# Reading a Nanobody Interface, Loop by Loop

The target is a Knr4/Smi1-like domain-containing protein from Gammaproteobacteria, and the binder is a nanobody; residues are numbered sequentially along each chain shown.

Target sequence: MKYKYVARVNIEDVHGIEKHFNVILPDDYKTVLPVLNRGKPSKDQLDISNRLECVVDYFINLSLVIQISKDINQENFIAVASDPFGNYYGYLKESNHISPIYFWDHEVNKFTKCSNSFSDFIKLLY

Starting nanobody: DVQLQESGGGLVQAGGSLRLSCAASGSLLSIDSTGWWRQAPGKEREFVARIYNDGRIFLADSVKGRFTISIDSAENTLALQMNRLKPEDTAVYYCFAQDYGLYWGQGTQVTVSS

This is the structural model for those sequences.
């Protein structure tokens, strides 16, 4: 997997997200941020249970995570990736344990689970 | 920061056309992507169209074949040409720009009467 246009990680953005959502981001996501923050993956397709040939556009720049949550009116959603159509992939905070990645369909305001973790989400890309 | 200003909204009869424009404070061709979202009364914002600085275009299924997005590089404006308008296209239309930041315009009202 190769990533283009990767932006530098600011640790204060990580702390800001964790404070804002009152969570600890999973380690499998945090450890790879220097490689993929704001990046465009070379393998960008995945299938989820009710939707084939979904697309990842870019991984979310950490500096936008809080703004995106507010803009889409989803206060418990922590976006990690986007598609070209205004949908997002991310964590949905339901408890102190966030690990599954969900697809948020903006047209119907529905969440669909993609994977059990960010690492598994990356493995789905083809 | 990118400043965005929409124009061209108004009242139009079903079947009619309208052209929205969005002026930007920075070069649109240097911004990763720009586009349009809309929000109908009592609904959440929905994606309409996006154009990347490399020319790739994405449209919502509900507007394919009716709406066209373009950049006028000479005027540094983003345009949305809306044809065969329907009452369900009635909404406030927001210009957006995305690069390292995410920026929104104030919105322009489009009303399609039956």
């Amino acid at each position: 997997m190769k990533y283009k246009y990767v932006a530098r990680v600011n640790i204060e953005d990580v702390h800001g997200i964790e404070k804002h959502f009152n969570v600890i981001l999973p380690d499998d996501y945090k450890t790879v941020l220097p490689v993929l923050n704001r990046g465009k993956p070379s393998k960008d397709q995945l299938d989820i249970s009710n939707r084939l040939e979904c697309v990842v556009d870019y991984f979310i720049n950490l500096s936008l995570v809080i703004q995106i949550s507010k803009d889409i009116n989803q206060e418990n959603f922590i976006a990690v990736a986007s598609d070209p159509f205004g949908n997002y992939y991310g964590y949905l905070k339901e408890s102190n344990h966030i690990s599954p990645i969900y697809f948020w369909d903006h047209e119907v305001n529905k969440f669909t689970k993609c994977s059990n973790s960010f690492s598994d989400f990356i493995k789905l890309l083809y | 920061d990118v400043q965005l200003q929409e124009s061209g909204g108004g009242l139009v009869q079903a079947g009619g056309s309208l052209r929205l424009s969005c002026a930007a404070s920075g070069s649109l061709l240097s911004i990763d992507s720009t586009g349009w979202w809309r929000q109908a009364p009592g609904k959440e914002r929905e994606f309409v169209a996006r154009i990347y600085n490399d020319g790739r275009i994405f449209l919502a299924d509900s507007v394919k074949g009716r709406f066209t997005i373009s950049i006028d590089s000479a005027e540094n404006t983003l345009a949305l040409q809306m044809n065969r308008l329907k009452p369900e296209d009635t909404a406030v239309y927001y210009c957006f720009a995305q690069d390292y930041g995410l920026y929104w315009g104030q919105g322009t009202q489009v009303t399609v009467s039956s």

Every structure and every binding result described here is calculated, not measured.

## CDR1 and CDR3, facing R38 and L64

Judge the variant with D32E in CDR1 and G101R in CDR3: does predicted binding to the target drop?

Yes, it is predicted to drop, so the starting design remains the current lead. There, the binder's D32 only grazes the target's R38, and G101 only grazes the target's L64. Neither new side chain can be placed with confidence. E32 keeps the negative charge, so a likely problem is R101, which puts a large, charged group beside nonpolar L64. The two mutations come together, though, and the blame can't be divided.

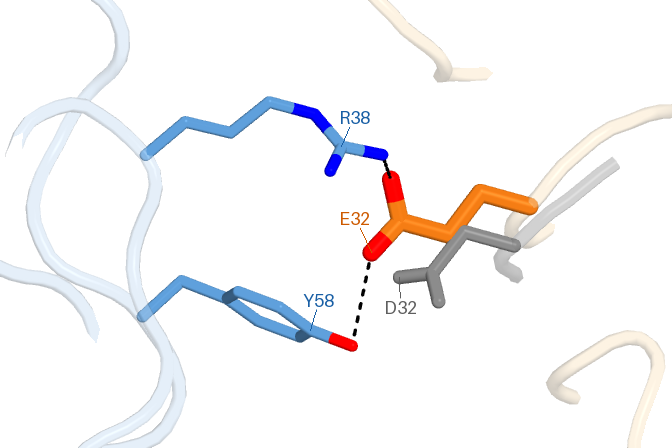
Close-up of D32E, with the old side chain in gray, the new one in orange and the target's R38 and Y58 in blue. Throughout, dashed lines are the polar contacts of just the one model drawn; the discussion ignores those that don't recur across predictions.

Can you tell whether predicted binding gets better or worse with Q98I and L102T, both in CDR3?

Worse, most likely, and the current lead stays as it is. Q98 has no lasting contact with the target, but L102 lies against the target's L64 while its backbone hydrogen-bonds with Q67. The model can't settle where I98 or T102 would sit. Threonine is smaller and more polar than leucine, so it probably offers L64 a poorer nonpolar partner. What I98 contributes is unclear.

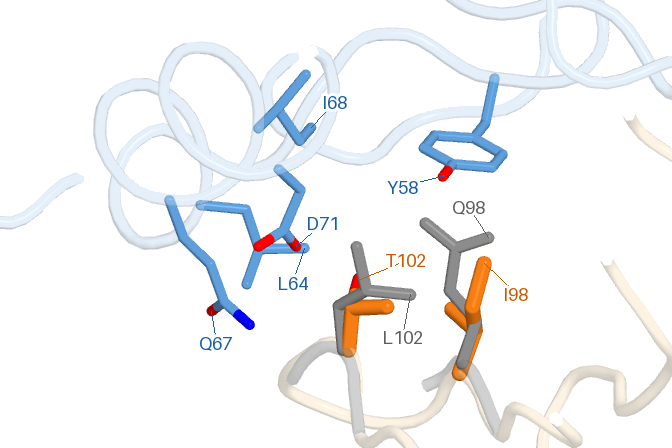
Close-up of L102T and Q98I, laid onto the earlier design's pose, with the target's Y58, L64, Q67, I68 and D71.

## CDR2 beside K40, and CDR3 beside L64

How do R56F and L59F, two CDR2 mutations, change predicted affinity for the target?

They probably lower it, and neither is carried forward. In the current lead, the binder's R56 sits near the target's K40, positive beside positive, and L59 makes light contact with the target's F85. F56 removes that awkward pairing, but perhaps a nonpolar ring is no better suited to a charged lysine. Both new side chains are placed too uncertainly to check.

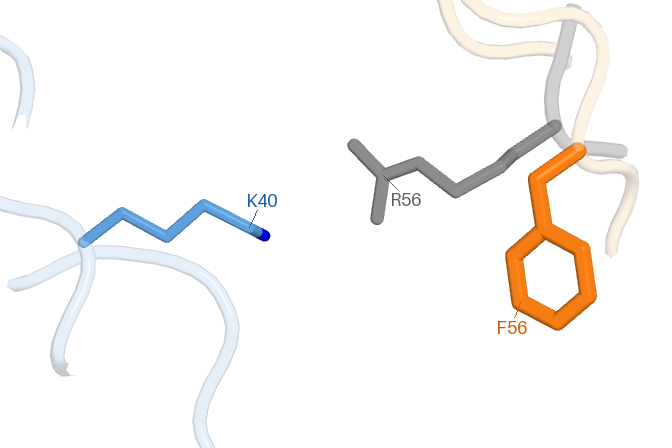
Close-up of R56F, with the target's K40.

True or false: relative to the current lead, R56D in CDR2 with Q98Y in CDR3 would favor binding to the target.

False; the pair is predicted to disfavor binding, and the current lead stands. This may surprise you, since D56 would set a negative charge near the target's K40, where R56 sets a positive one. Q98, for its part, has no steady target contact to lose. With no reliable position for D56 or Y98, the contacts don't explain the result. An attractive charge on paper is not enough here.

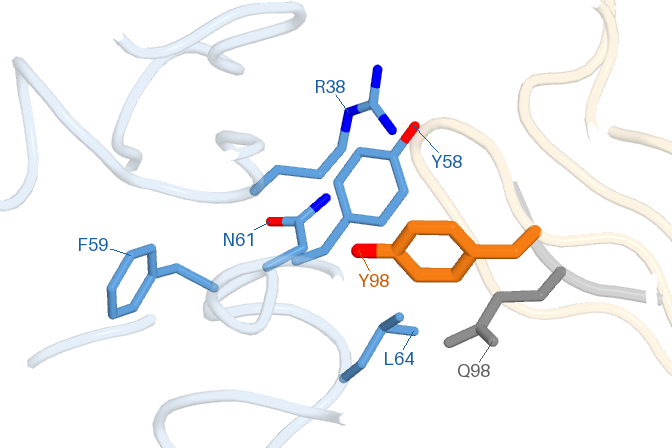
Close-up of Q98Y, with the target's R38, Y58, F59, N61 and L64.

Judge the variant with G101Y and L102Q, neighbors in CDR3: does predicted binding drop?

Yes, it is expected to drop, so both mutations are set aside. G101 touches the target's L64 only lightly, whereas L102 rests against L64 and its backbone hydrogen-bonds with Q67. The placement of Y101 and Q102 is unreliable. Glutamine is polar where leucine is nonpolar, which probably suits L64 less well. Y101 also adds bulk where glycine has none, so either mutation could be at fault.

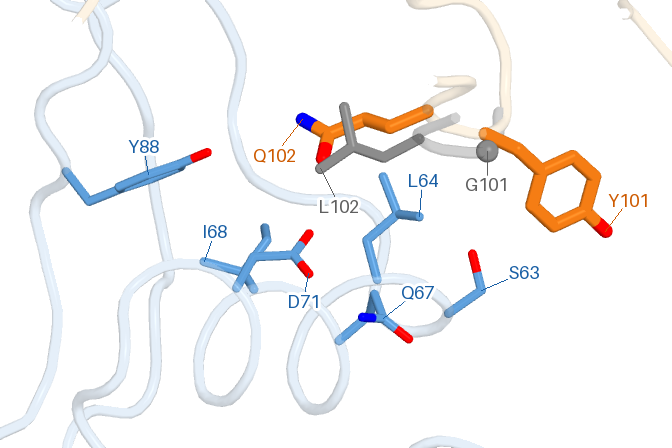
Close-up of L102Q and G101Y, with the target's S63, L64, Q67, I68, D71 and Y88.

## CDR2 from K40 to P84

Can you tell whether predicted binding gets worse or better with R56K and L59F, both in CDR2?

Better, most likely, and the pair becomes the current lead. R56 sits close to the target's K40, while K56 has no steady target contact; F59 grazes F85 just as L59 does. Some like-charge strain may be eased, but F56 and D56 lose the positive charge too and fare worse in their pairs, so that can't be the whole story. One comparison is clean: beside the same F59, K56 is predicted to do better than F56.

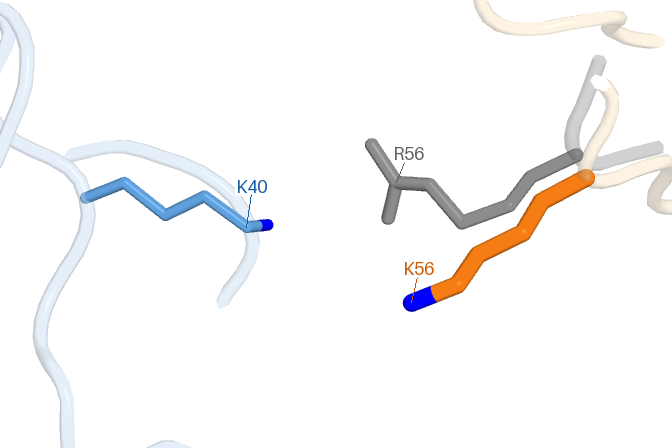
Close-up of R56K, with the target's K40.

How do R50V and F59L, again in CDR2, change predicted affinity?

They probably lower it, so R50 and F59 stay in the current lead. R50's side chain hydrogen-bonds to the backbone of the target's P84, and F59 lightly touches F85. No dependable position emerges for V50 or L59. Valine's side chain can't form hydrogen bonds, so losing R50's bond is a likely cost. F59L also undoes a mutation just adopted, and its share of the drop can't be separated.

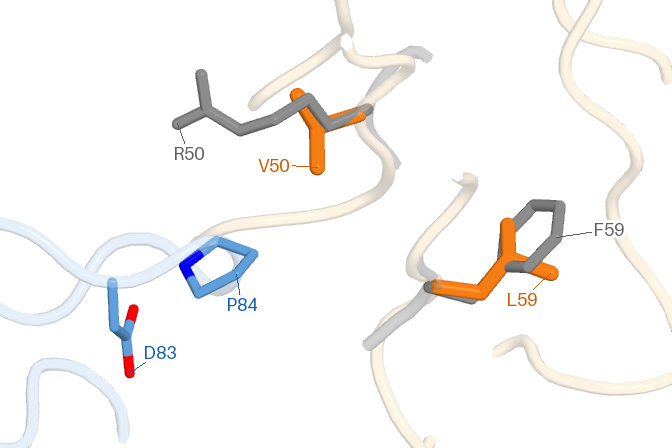
Close-up of R50V and F59L, laid onto the earlier design's pose, with the target's D83 and P84.

True or false: relative to the current lead, R50T with Y52D, both in CDR2, would favor binding.

False; it is predicted to disfavor binding strongly, and the lead is unchanged. R50 hydrogen-bonds to P84's backbone, while Y52 hydrogen-bonds with the target's D57 and lies against D57 and P84. The new side chains have no trustworthy placement. D52 would bring a negative charge toward D57, which is also negative, so repulsion is a reasonable suspicion. The shorter T50 may add to the loss.

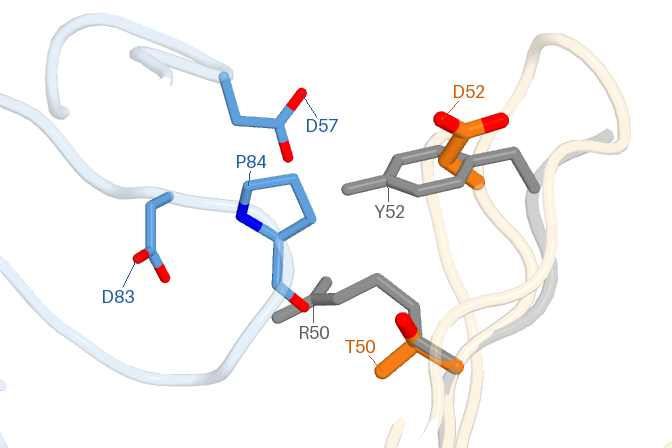
Close-up of R50T and Y52D, laid onto the earlier design's pose, with the target's D57, D83 and P84.

## CDR2 and CDR3 across P84, R38 and N61

Judge the variant with F58T in CDR2 and Y100W in CDR3: does predicted binding drop?

Yes, and by a large margin, so neither mutation is kept. F58 rests against the target's P84 and F85. Y100 lies against A7 and R38, and its backbone hydrogen-bonds with N61. The model is unsure of both replacements. Threonine lacks the broad aromatic face that F58 offers to P84 and F85, a probable loss. W100 is still aromatic but larger, and its own effect stays hidden.

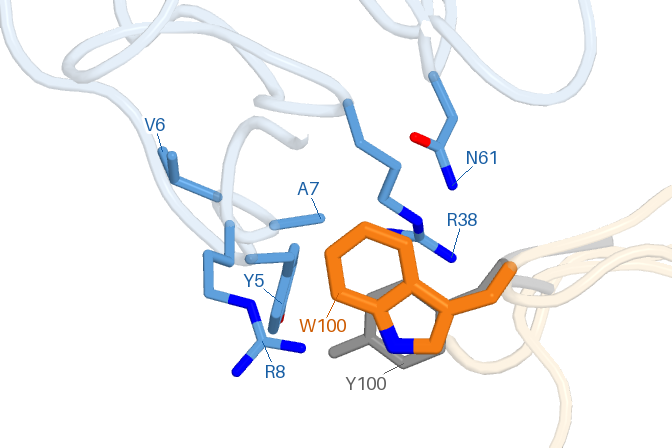
Close-up of Y100W, laid onto the earlier design's pose, with the target's Y5, V6, A7, R8, R38 and N61.

Can you tell whether predicted binding gets better or worse with Y52H in CDR2 and Y100I in CDR3?

Better, most likely, and both mutations join the current lead. H52 keeps the hydrogen bond with the target's D57 but gives up Y52's packing on D57 and P84. I100 keeps the backbone hydrogen bond with N61 but not the packing on A7 and R38. Elsewhere, the binder's E44 loses a hydrogen bond with N73, D99 loses a backbone one with R38, and E46 comes near the like-charged E107. On contacts alone this looks like a loss, so they don't explain the gain.

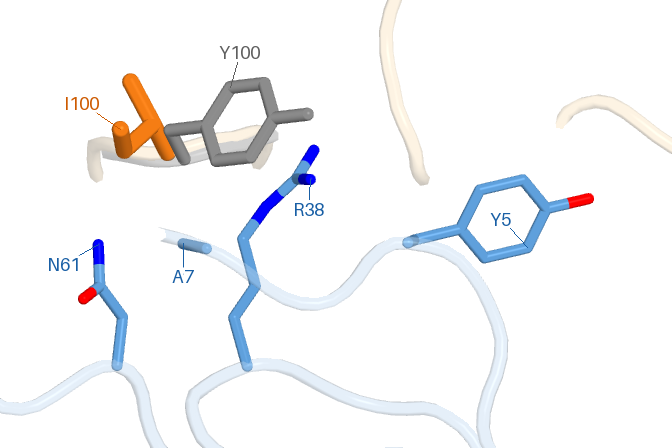
Close-up of Y100I, with the target's Y5, A7, R38 and N61.

How do D32W in CDR1 and G101I in CDR3 change predicted affinity?

They probably lower it a great deal, and the current lead holds. In this lead, D32 forms a salt bridge with the target's R38 and also lies against Y58, while G101 just touches L64. Where W32 and I101 would settle is uncertain. Tryptophan carries no charge, so it can't replace the salt bridge, which is a likely part of the damage. I101 may contribute as well.

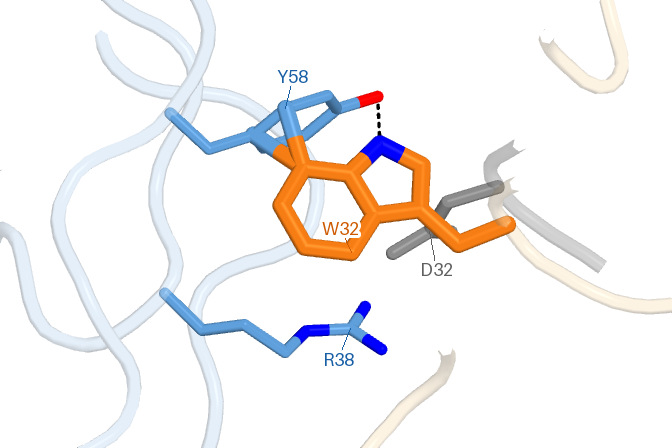
Close-up of D32W, with the target's R38 and Y58.

True or false: relative to the current lead, F59H in CDR2 with I100V in CDR3 would favor binding.

False; it is predicted to disfavor binding, so F59 and I100 remain. Yet the contacts look no poorer. H59 touches the target's F85 as lightly as F59 does. V100 keeps the backbone hydrogen bond with N61 and adds packing on R38, and the binder's R50 gains a salt bridge with D57. Nothing in this list accounts for the drop. In this step, more contacts do not mean better predicted binding.

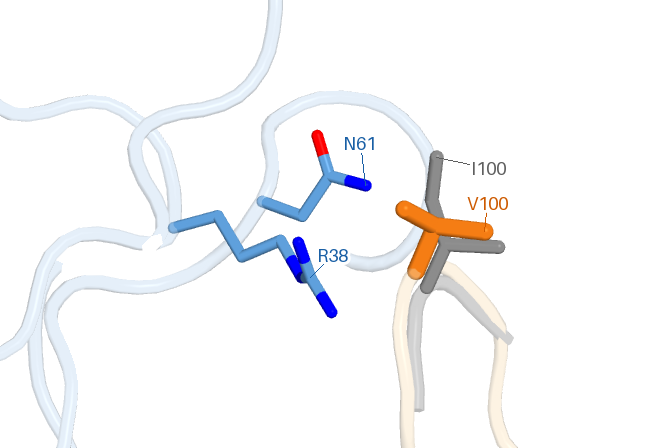
Close-up of I100V, with the target's R38 and N61.

## The P84–F85 patch and the L64–Q67 helix

Judge the variant with F58R in CDR2 and G101F in CDR3: does predicted binding drop?

Yes, it is predicted to drop sharply, and the mutations are not kept. F58 rests against the target's P84 and F85, a nonpolar pair, and G101 makes slight contact with L64. Neither new side chain has a reliable position. Arginine brings a charge to a spot where an aromatic ring meets nonpolar neighbors, a probable mismatch. F101 is bulky beside L64, and its part can't be told apart.

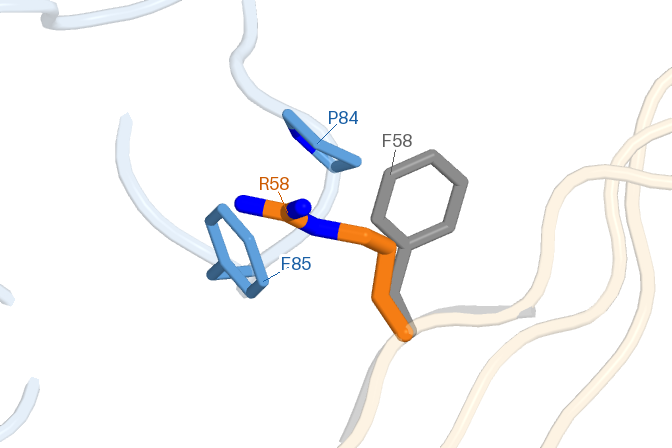
Close-up of F58R, laid onto the earlier design's pose, with the target's P84 and F85.

Can you tell whether predicted binding gets worse or better with R50L and F58N, both in CDR2?

Much worse, most likely, so the current lead is untouched. R50 now lies against the target's P84 as well as hydrogen-bonding to its backbone, and F58 covers P84 and F85. The model can't fix L50 or N58 in place. The chemistry is nearly swapped: a nonpolar side chain replaces the hydrogen-bonding one, and a polar one replaces the aromatic. Both changes probably hurt, in unknown proportion.

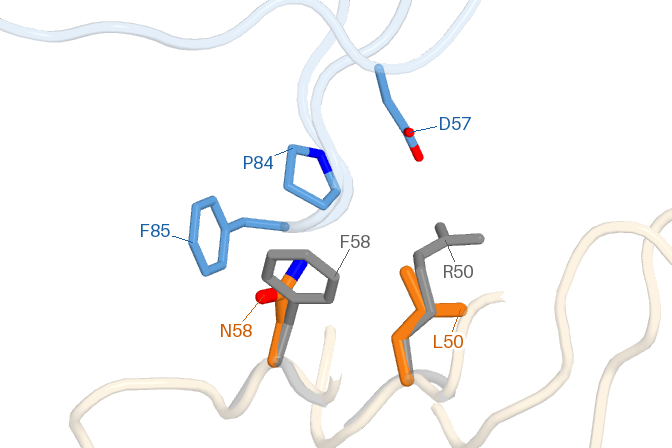
Close-up of F58N and R50L, laid onto the earlier design's pose, with the target's D57, P84 and F85.

How do F58V in CDR2 and L102K in CDR3 change predicted affinity?

They probably lower it by a wide margin, and neither is carried forward. F58 meets the target's P84 and F85; L102 meets L64, with its backbone hydrogen-bonded to Q67. V58 and K102 both lack a confident placement. Lysine's positive charge is a poor match for nonpolar L64, which may explain part of the fall. V58 stays nonpolar but is smaller and not aromatic, so it may cost something too.

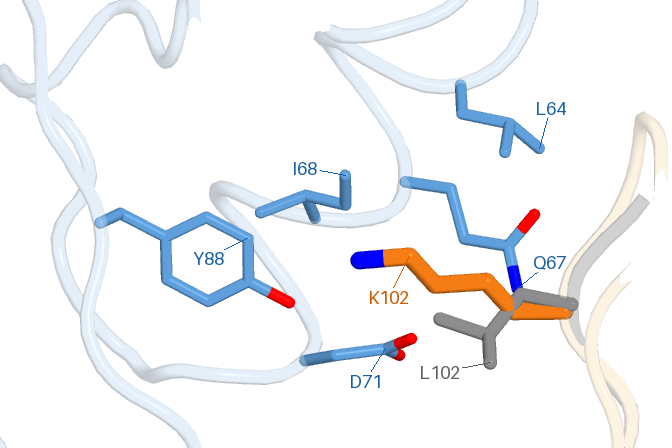
Close-up of L102K, laid onto the earlier design's pose, with the target's L64, Q67, I68, D71 and Y88.

True or false: relative to the current lead, R50P in CDR2 with L102I in CDR3 would favor binding.

False; it is predicted to disfavor binding strongly, and the lead stays put. R50 packs against the target's P84 and hydrogen-bonds to its backbone, while L102 contacts L64 and, through its backbone, Q67. The replacements can't be positioned dependably. Proline's side chain can't supply R50's hydrogen bond, so that loss is the likelier culprit. Isoleucine is as nonpolar as leucine but differently shaped, and its effect remains open.

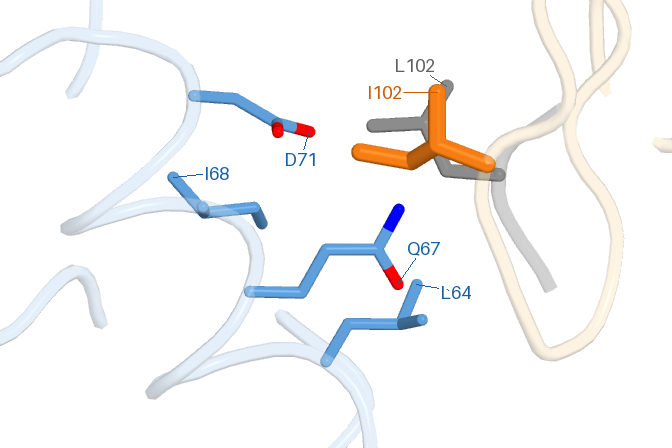
Close-up of L102I, laid onto the earlier design's pose, with the target's L64, Q67, I68 and D71.

## The loops around F85, N61 and Y58

Judge the variant with F59Y in CDR2 and I100L in CDR3: does predicted binding drop?

Yes, the predicted drop is large, so F59 and I100 stay. F59 only brushes the target's F85, and I100's one listed contact is its backbone hydrogen bond with N61. Both changes look mild: tyrosine is phenylalanine plus a hydroxyl group, and leucine is an isomer of isoleucine. With Y59 and L100 uncertainly placed, the contacts don't explain so big a fall.

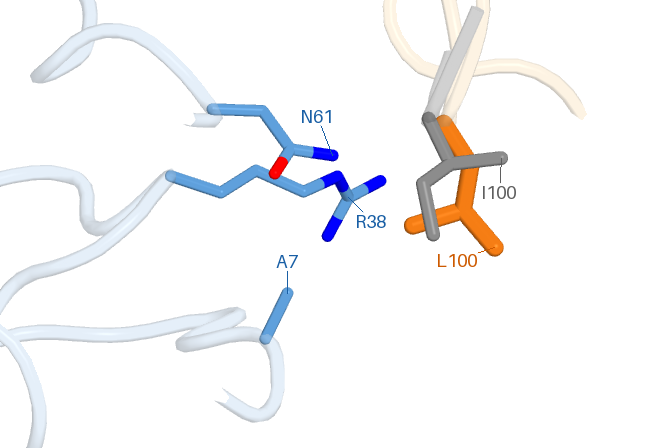
Close-up of I100L, with the target's A7, R38 and N61.

Can you tell whether predicted binding gets better or worse with I31F in CDR1 and Q98E in CDR3?

Better, most likely, and both mutations enter the current lead. Neither I31 nor F31 has a steady target contact. Q98 has none either, while E98 just reaches the target's Y58. Elsewhere, the binder's E44 gains a hydrogen bond with N73, which may help. The direct changes are small, and the gain can't be assigned to either mutation.

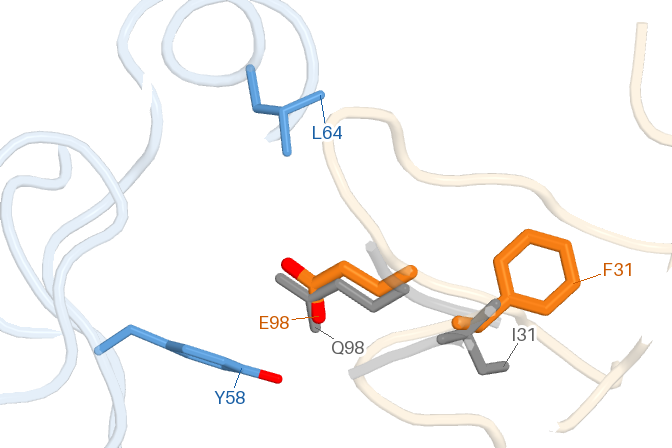
Close-up of Q98E and I31F, with the target's Y58 and L64.

This last lead is the best design overall, predicted to bind far better than the starting one, with moderate confidence in its modelled interface. It carries I31F, Y52H, R56K, L59F, Q98E and Y100I.

Final nanobody: DVQLQESGGGLVQAGGSLRLSCAASGSLLSFDSTGWWRQAPGKEREFVARIHNDGKIFFADSVKGRFTISIDSAENTLALQMNRLKPEDTAVYYCFAEDIGLYWGQGTQVTVSS

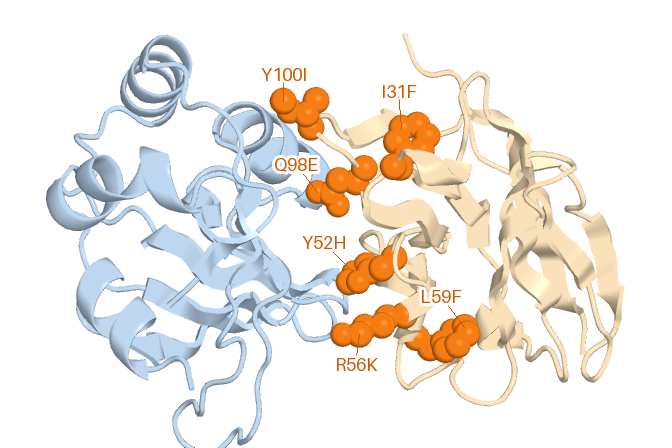
The whole final complex, with the target in pale blue, the binder in pale orange and the side chains that differ from the start as orange spheres.

## What this target wants from a binder

The predictions favor keeping an aromatic ring at binder position 58, against the target's P84 and F85: T, R, N and V all come with large predicted losses. At 50, they favor arginine, whose side chain hydrogen-bonds to P84's backbone; V, T, L and P all fare worse. At 102, leucine suits L64 better than T, Q, K or I appear to. Each of these replacements arrives with a second mutation, so the patterns are suggestive, not proven.

Near R38, the predictions favor aspartate at 32; neither E nor W does well in its pair. At 101, they favor glycine, since R, Y, I and F, all much bulkier, accompany losses. At 52, a side chain that can hydrogen-bond with D57 seems useful, as Y and H do, while a negative charge there is best avoided.

Other positions are subtler. At 56, lysine is predicted to beat phenylalanine when F59 is shared. At 59, phenylalanine is in the best design, and L, H and Y each appear in weaker variants. At 100, isoleucine is retained over W, V and L, though its contacts don't say why. At 98, glutamate appears in a better pair, and I and Y in worse ones.

The final model also shows W37, E44, F47 and W104 touching the target, but no mutation tests them. The broad advice is to protect the nonpolar contacts at P84, F85 and L64, match charge at R38, avoid bulk at 101, and treat a longer list of contacts as a clue, not a guarantee.